Side-chain swaps in a minibinder against a Pedobacter TenI domain protein

The target was the thiamine phosphate synthase/TenI domain-containing protein from Pedobacter.

Target sequence: MNVIVIANPAIIDNESNKINQLFESGLDIFHLRKDSCTSAYCKQLISEIDEVYHDRIALHQYHELTDYFGIKRLHYKEEHRKQLQEAKTMFNLKGTVLSTSIHQLEEVNNLQGFDYTFFGPVFNSISKPGYAGVLNQDFKLPQRLNSTKLIALGGIDAENAETLHSMGFDGVALLGFIWNDPSKAIRNFKSIQERC

Starting binder: SREALEEMEEFLDEAMEDTKAAGEKFRNLMKKAKEEYKGSGEEVQAKLDEIQEIFPEKLIKVLDGIFTLQDIVEALL

Predicted complex (target, then binder):
């Protein structure tokens, strides 16, 4: 099962060192997203990540930074994805890996050209009161009609990650479990790897 | 000013709609070209494929620029 780490929305001191340590520990894909940052901050952060990992970084913002780094992974948030789809553009860009997000699960079969999508929150989130998880006893994944992978997001920890594979998810994305206590980021990442 | 930012937001919405229209027109023209040159030689088919690869890539870069500007303006409002 694929394990993805998403950047903390807020800037964290020395986070480039933590990201390098996550990659050294076997992280496959890192998603760079910030609530408020400049392109200069993002450029500096990426420059502090070992360049051998750059092809495993997915950009949520400042997609033009692919001109400066060996980054080939682009993420389009739901509203931007819908604008791209309305533009009737071709998403099968040569040499580019595309990801997006959905909040309605039936949309998973309408993501032609995207290699994977996040879906969530799947469990209750402590850090965002009012965001209830969507997984309950009546939850069922739709039949999958294309190759777009489905990545669970929201409220995932070492205790609940394993059940997501048996439910039909192709992977998990970690955010709060990694970054709520940065001193435990590597330990917590490894605990997910051991169970997946 | 806030009025200037609201005018910029409206301009970006219009740019988004114009870009979507260009994408639709390109798709239709590409479909016509592929039909009209069906059965042509390998060189003609390779050029049509090149056009179909290049234009969407450039259009997406324009859309990405508009997305970035929209996010910045929304954050300032």
């Amino acid at each position: 099962m694929n394990v993805i780490v998403i950047a903390n929305p807020a800037i964290i001191d020395n986070e480039s060192n933590k990201i390098n340590q996550l990659f050294e520990s076997g992280l496959d894909i890192f998603h760079l997203r910030k609530d408020s940052c400049t392109s200069a901050y993002c450029k500096q952060l990426i420059s502090e990540i070992d360049e051998v990992y750059h092809d495993r970084i997915a950009l949520h913002q400042y997609h033009e930074l692919t001109d400066y780094f060996g980054i080939k992974r682009l993420h389009y948030k739901e509203e931007h994805r819908k604008q791209l789809q309305e533009a009737k553009t071709m998403f099968n860009l040569k040499g580019t890996v595309l990801s997006t997000s959905i909040h309605q699960l039936e949309e998973v079969n309408n993501l032609q050209g995207f290699d994977y999508t996040f879906f969530g929150p799947v469990f209750n989130s402590i850090s965002k009161p009012g965001y209830a998880g969507v997984l309950n006893q009546d939850f069922k994944l739709p039949q999958r009609l294309n190759s777009t992978k489905l990545i669970a997001l929201g409220g995932i920890d070492a205790e609940n990650a394993e059940t997501l594979h048996s439910m039909g998810f192709d992977g998990v994305a970690l955010l709060g479990f990694i970054w709520n206590d940065p001193s435990k980021a590597i330990r917590n990442f490894k605990s997910i790897q051991e169970r997946c | 000013s806030r009025e200037a930012l609201e005018e910029m937001e409206e301009f970006l919405d219009e740019a988004m709609e114009d870009t979507k229209a260009a994408g639709e027109k390109f798709r239709n023209l590409m479909k016509k070209a592929k039909e009209e040159y069906k059965g042509s030689g390998e060189e003609v088919q390779a050029k049509l494929d090149e056009i179909q690869e290049i234009f969407p890539e450039k259009l997406i870069k324009v859309l990405d620029g508009i997305f970035t500007l929209q996010d910045i303006v929304e954050a300032l409002l």

Every structure and every change in binding described here was computed, and none was measured.

The first mutant changed D to G at position 71 of the starting binder, which served as the template. Computed binding fell sharply. D71, on helix 2, had formed a salt bridge with target K77, despite lying near the like-charged target E79. With glycine, the binder could not be placed reliably. Loss of the bridge, a more flexible helix or both may have been responsible.

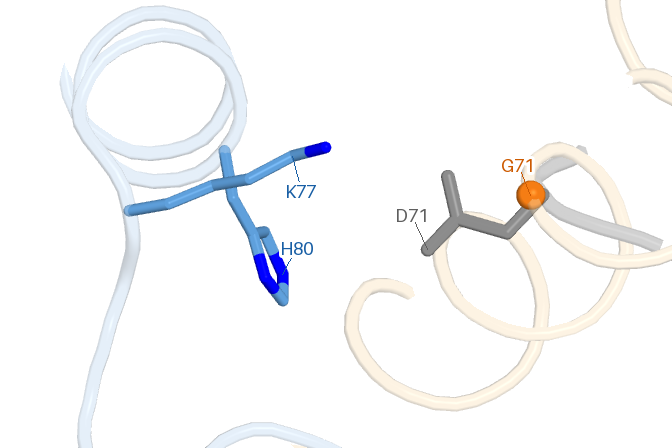
D to G at position 71, with the old side chain gray, the new residue orange, and target K77 and H80 blue. Each close-up shows one of several predicted models, with close polar atoms joined by dashes; some don't hold up in repeat predictions, and the text doesn't count them.

Swapping Q to F at position 52 and D to L at position 64 was predicted to make binding much worse. Q52 had no consistent partner, whereas D64 had hydrogen-bonded to target H63 and Y76. No dependable complex emerged. Leucine cannot make those bonds, so it was the likelier cause, though neither swap was tested alone.

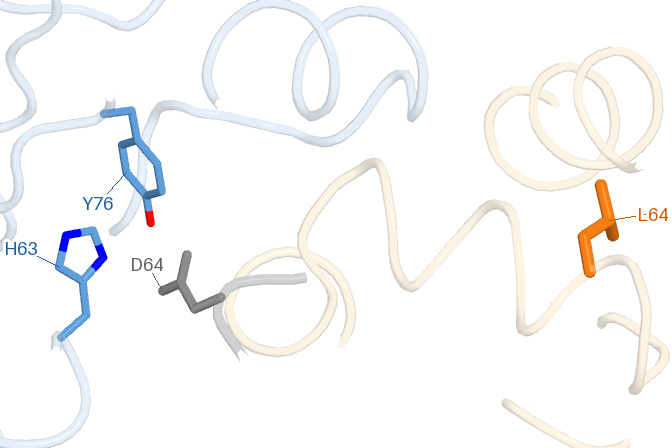
D to L at position 64, overlaid on the template's pose, with target H63 and Y76.

The next mutant combined E to R at position 9 with R to F at position 27, and computed binding went up. Position 9 stayed out of contact. F27 lay against target K88, as R27 had, and binder K20 settled against target Q83. Removing a positive charge beside a lysine plausibly helped, but the two effects could not be separated. This mutant became the template.

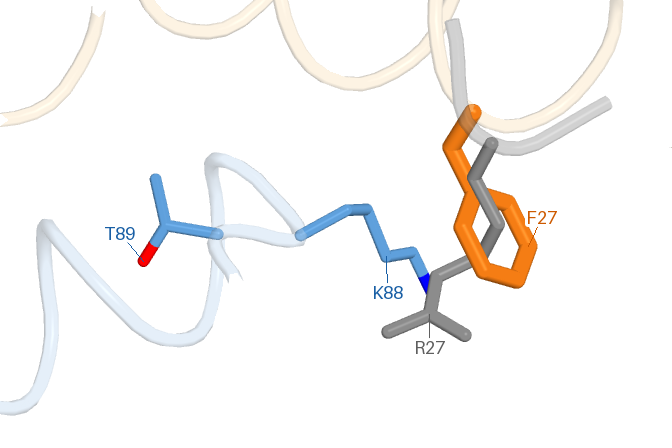
R to F at position 27, with target K88 and T89.

With K to D at position 31, computed binding went down. Neither residue held a contact with the target. Binder E24 gained a salt bridge to target K88 and binder F27 reached target T89, so the contacts did not explain the decline.

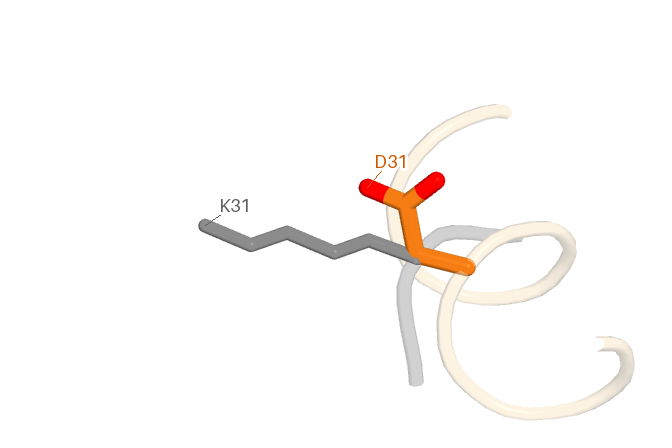
K to D at position 31, with no target residue near enough to draw.

Changing F to Y at position 27 left computed binding about level. Both rings rested against target K88, and the added hydroxyl apparently contributed little. The template kept F27.

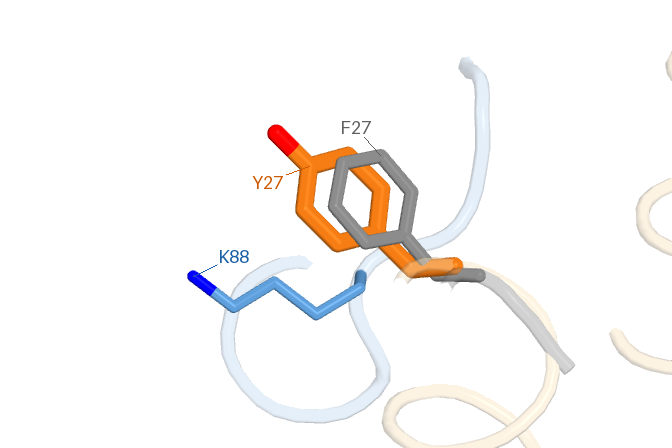
F to Y at position 27, beside target K88.

A mutant with E to Q at position 24 and D to I at position 64 was predicted to bind worse. Position 24 traded contact with target K88 for a hydrogen bond to the backbone of target E86. I64 only grazed target Y76, losing the aspartate's bonds to it and to target H63. As with leucine, this suggested that a hydrocarbon was a poor match for these polar partners.

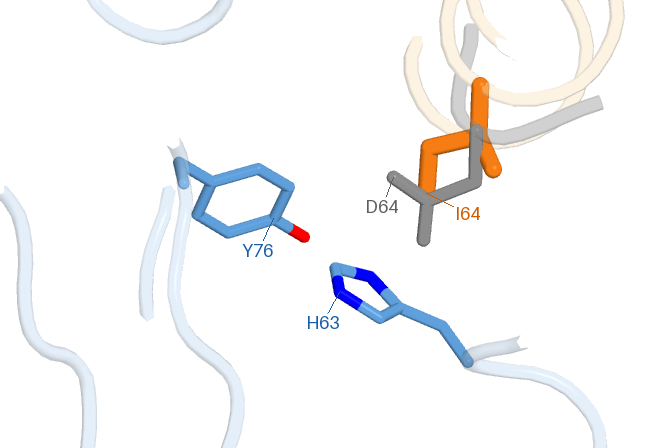
D to I at position 64, with target H63 and Y76.

Pairing K to R at position 20 with F to Y at position 67 sent computed binding far down. K20 had made a hydrogen bond to target Q83 and a salt bridge to target E86, while F67 had nestled among target Y76, H80, Q83 and L84. Although both swaps were conservative, the binder's placement became uncertain. Either site may have lacked room for a larger polar group.

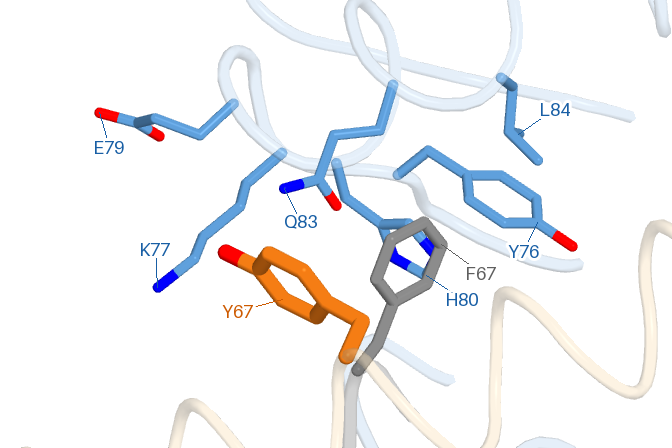
F to Y at position 67, with target Y76, K77, E79, H80, Q83 and L84.

The single swap of K to Y at position 20 was predicted to bind much worse, and it gave no trustworthy complex. Lysine had laid its chain along target Q83, E86 and A87 while its amine supplied the polar bonds. A rigid, neutral ring probably could not do both jobs.

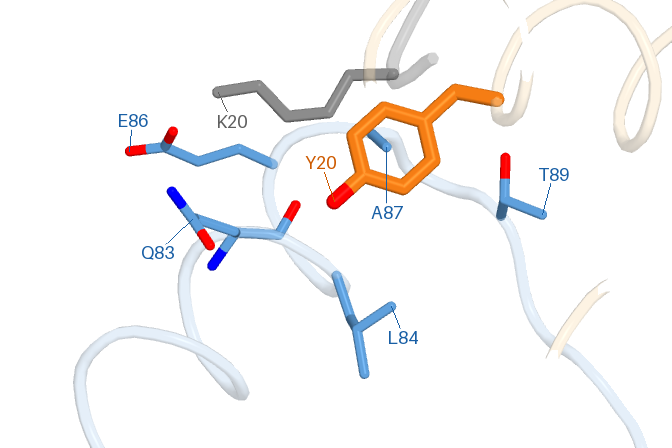
K to Y at position 20, with target Q83, L84, E86, A87 and T89.

Changing P to N at position 56 raised computed binding greatly. Proline had made no lasting contact, but asparagine lay against target M90 and hydrogen-bonded to its backbone. Binder Q52 also met M90, and binder D64 added a bond to target H80, while binder F67 drew away from target Y76 and Q83. The amide seemed well suited to exposed loop backbone, and removing a proline may also have steadied helix 2. This became the template.

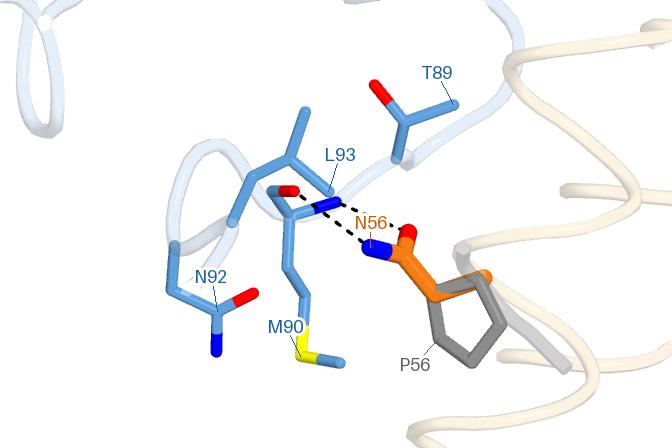
P to N at position 56, with target T89, M90, N92 and L93.

With E to M at position 53 and L to Y at position 63, computed binding dropped steeply. Position 53 lost a faint contact with target K94. Y63 kept leucine's contact with target L84 and added A87, but binder K20 lost its bond to target Q83, and binder E24 and F27 left target K88. The polar ring may have fitted poorly and displaced helix 1.

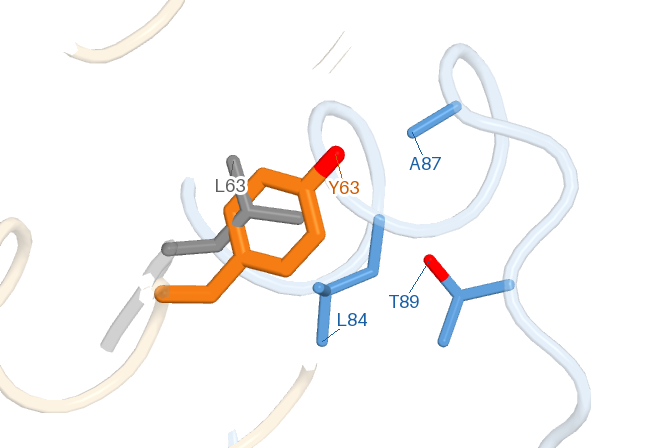
L to Y at position 63, with target L84, A87 and T89.

The mutant carrying G to L at position 23 and F to R at position 67 was predicted to bind far worse. G23 had just brushed target A87 and K88, and in this template F67 lay against target K77, E79 and H80. No reliable arrangement was found. Crowding at position 23 and loss of the ring at 67 were both plausible causes.

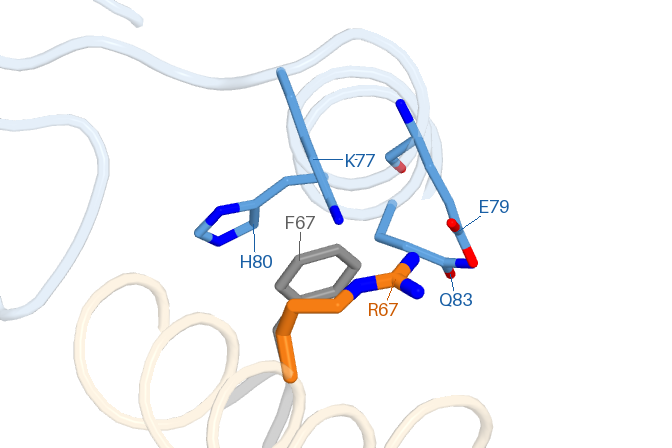
F to R at position 67, overlaid on the template's pose, with target K77, E79, H80 and Q83.

Next came L to F at position 63 with D to N at position 64, which lowered computed binding greatly. F63 touched target L84 and A87, and N64 still hydrogen-bonded to target H63 and Y76, though no longer to H80. Binder Q52 lost target M90, and binder F67 shifted. With so much retained, the contacts explained little, although the added bulk or the missing charge may have mattered.

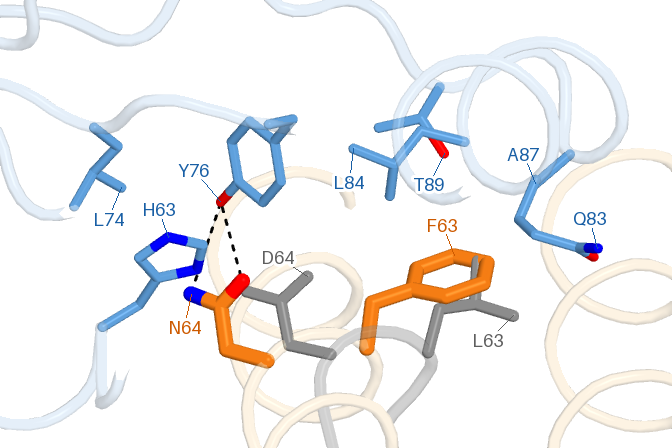
L to F at position 63 and D to N at position 64, with target H63, L74, Y76, Q83, L84, A87 and T89.

Swapping E to K at position 24 and N to H at position 56 left computed binding essentially unchanged. K24 only skimmed target E86, A87 and K88. H56 preserved the bond to the backbone of target M90 and reached target T89, which binder L59 released. Histidine appeared able to stand in for asparagine, unless the swaps offset each other. Neither was kept.

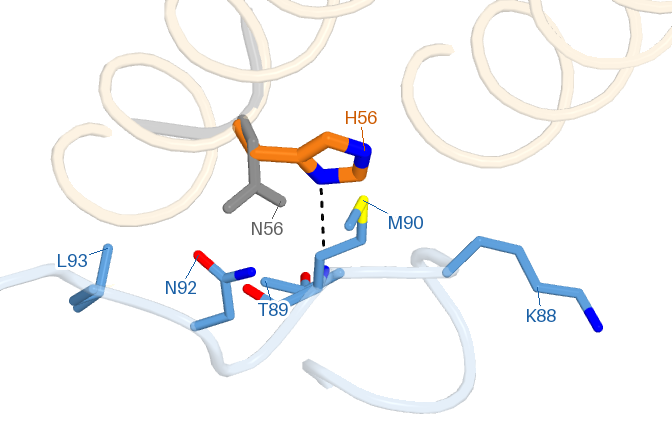
N to H at position 56, with target K88, T89, M90, N92 and L93.

After the swap of L to Q at position 63, the binder was predicted to bind much worse. Glutamine still met target L84, but binder M16 and K20 lost interactions with target Q83, and binder E24 parted from target K88. Together with the tyrosine and phenylalanine mutants, this suggested a site needing both leucine's nonpolar character and its size.

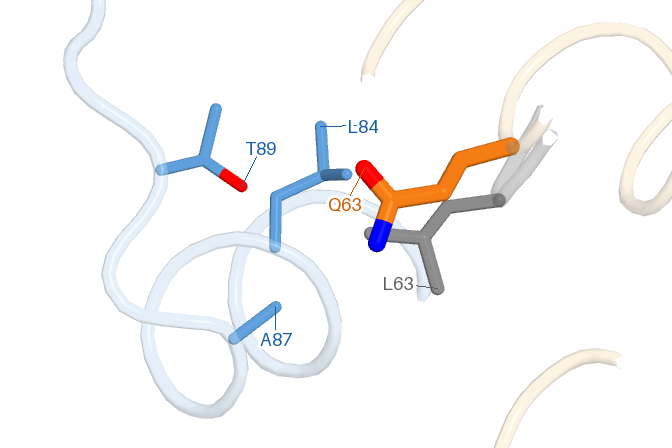
L to Q at position 63, with target L84, A87 and T89.

Changing F to E at position 67 cut computed binding severely and left the complex ill defined. A carboxylate offered little to replace the ring's broad contact with target K77, E79 and H80, and E79 may have repelled it.

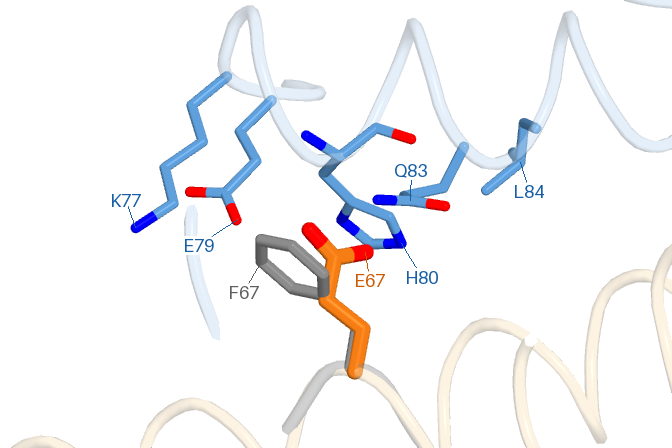
F to E at position 67, overlaid on the template's pose, with target K77, E79, H80, Q83 and L84.

A mutant with M to L at position 16 and E to R at position 24 was predicted to bind better. L16 kept methionine's contact with target Q83. R24 stayed against target K88 while hydrogen-bonding to the backbone of target E86, a combination that glutamate, glutamine and lysine had not made. Binder F67 moved from target K77 toward Q83 and L84, and binder D64 let go of target H80. Arginine's reach may have helped, although neither swap was isolated. Both entered the template.

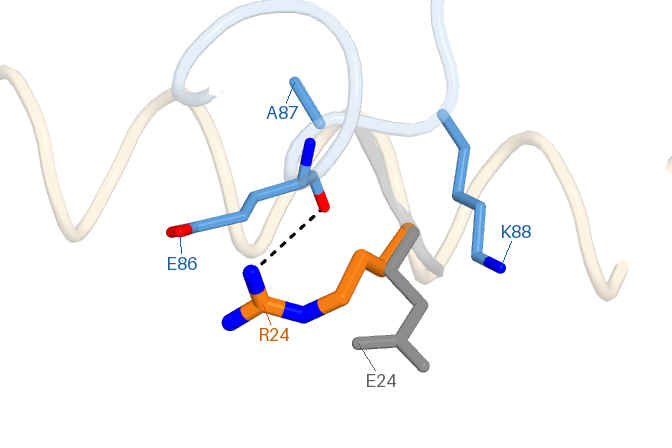
E to R at position 24, with target E86, A87 and K88.

With E to R at position 57, computed binding stayed about the same. Glutamate had been in marginal contact with target L93, and arginine only brushed L93 and K94. The position was probably too peripheral for its charge to matter, and E57 remained.

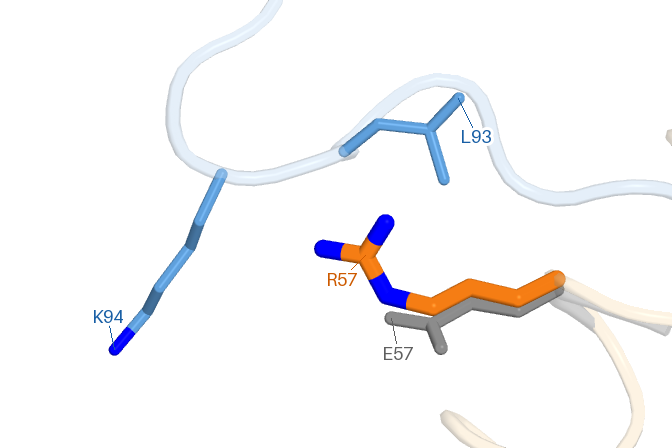
E to R at position 57, with target L93 and K94.

The best design overall carried R9, L16, R24, F27 and N56. It was predicted to bind far better than the starting binder, and its interface was modelled with confidence.

Final binder: SREALEEMREFLDEALEDTKAAGRKFFNLMKKAKEEYKGSGEEVQAKLDEIQEIFNEKLIKVLDGIFTLQDIVEALL

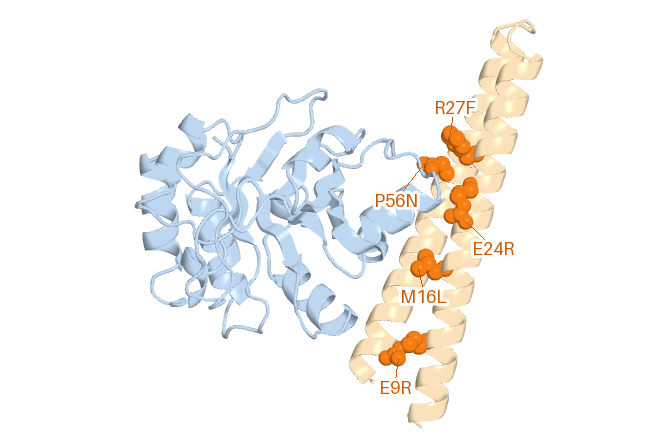
The whole final complex, with the target pale blue, the binder pale orange and the side chains that differ from the start as orange spheres.

On binder helix 2, the predictions favored a medium-sized hydrocarbon, L63, against target L84, and an unsubstituted aromatic ring, F67, against target H80, Q83 and L84. Beside these they favored aspartate at 64, bonding to target H63 and Y76, and aspartate over glycine at 71. Position 56 did best with a side chain able to hydrogen-bond to the backbone of target M90, meaning asparagine or possibly histidine. Binder L59, I60 and T68 added contacts with target T89, L93 and Y62 but were never varied.

On helix 1, the predictions favored lysine at 20 for target Q83 and E86. Paired swaps gave more tentative support to an aromatic ring at 27 and arginine at 24, both beside target K88, and to leucine at 16. The choices to avoid were proline at 56, aspartate at 31, tyrosine at 20, polar or aromatic residues at 63, uncharged residues at 64, and polar or charged residues at 67, though several of these were seen only alongside a second swap.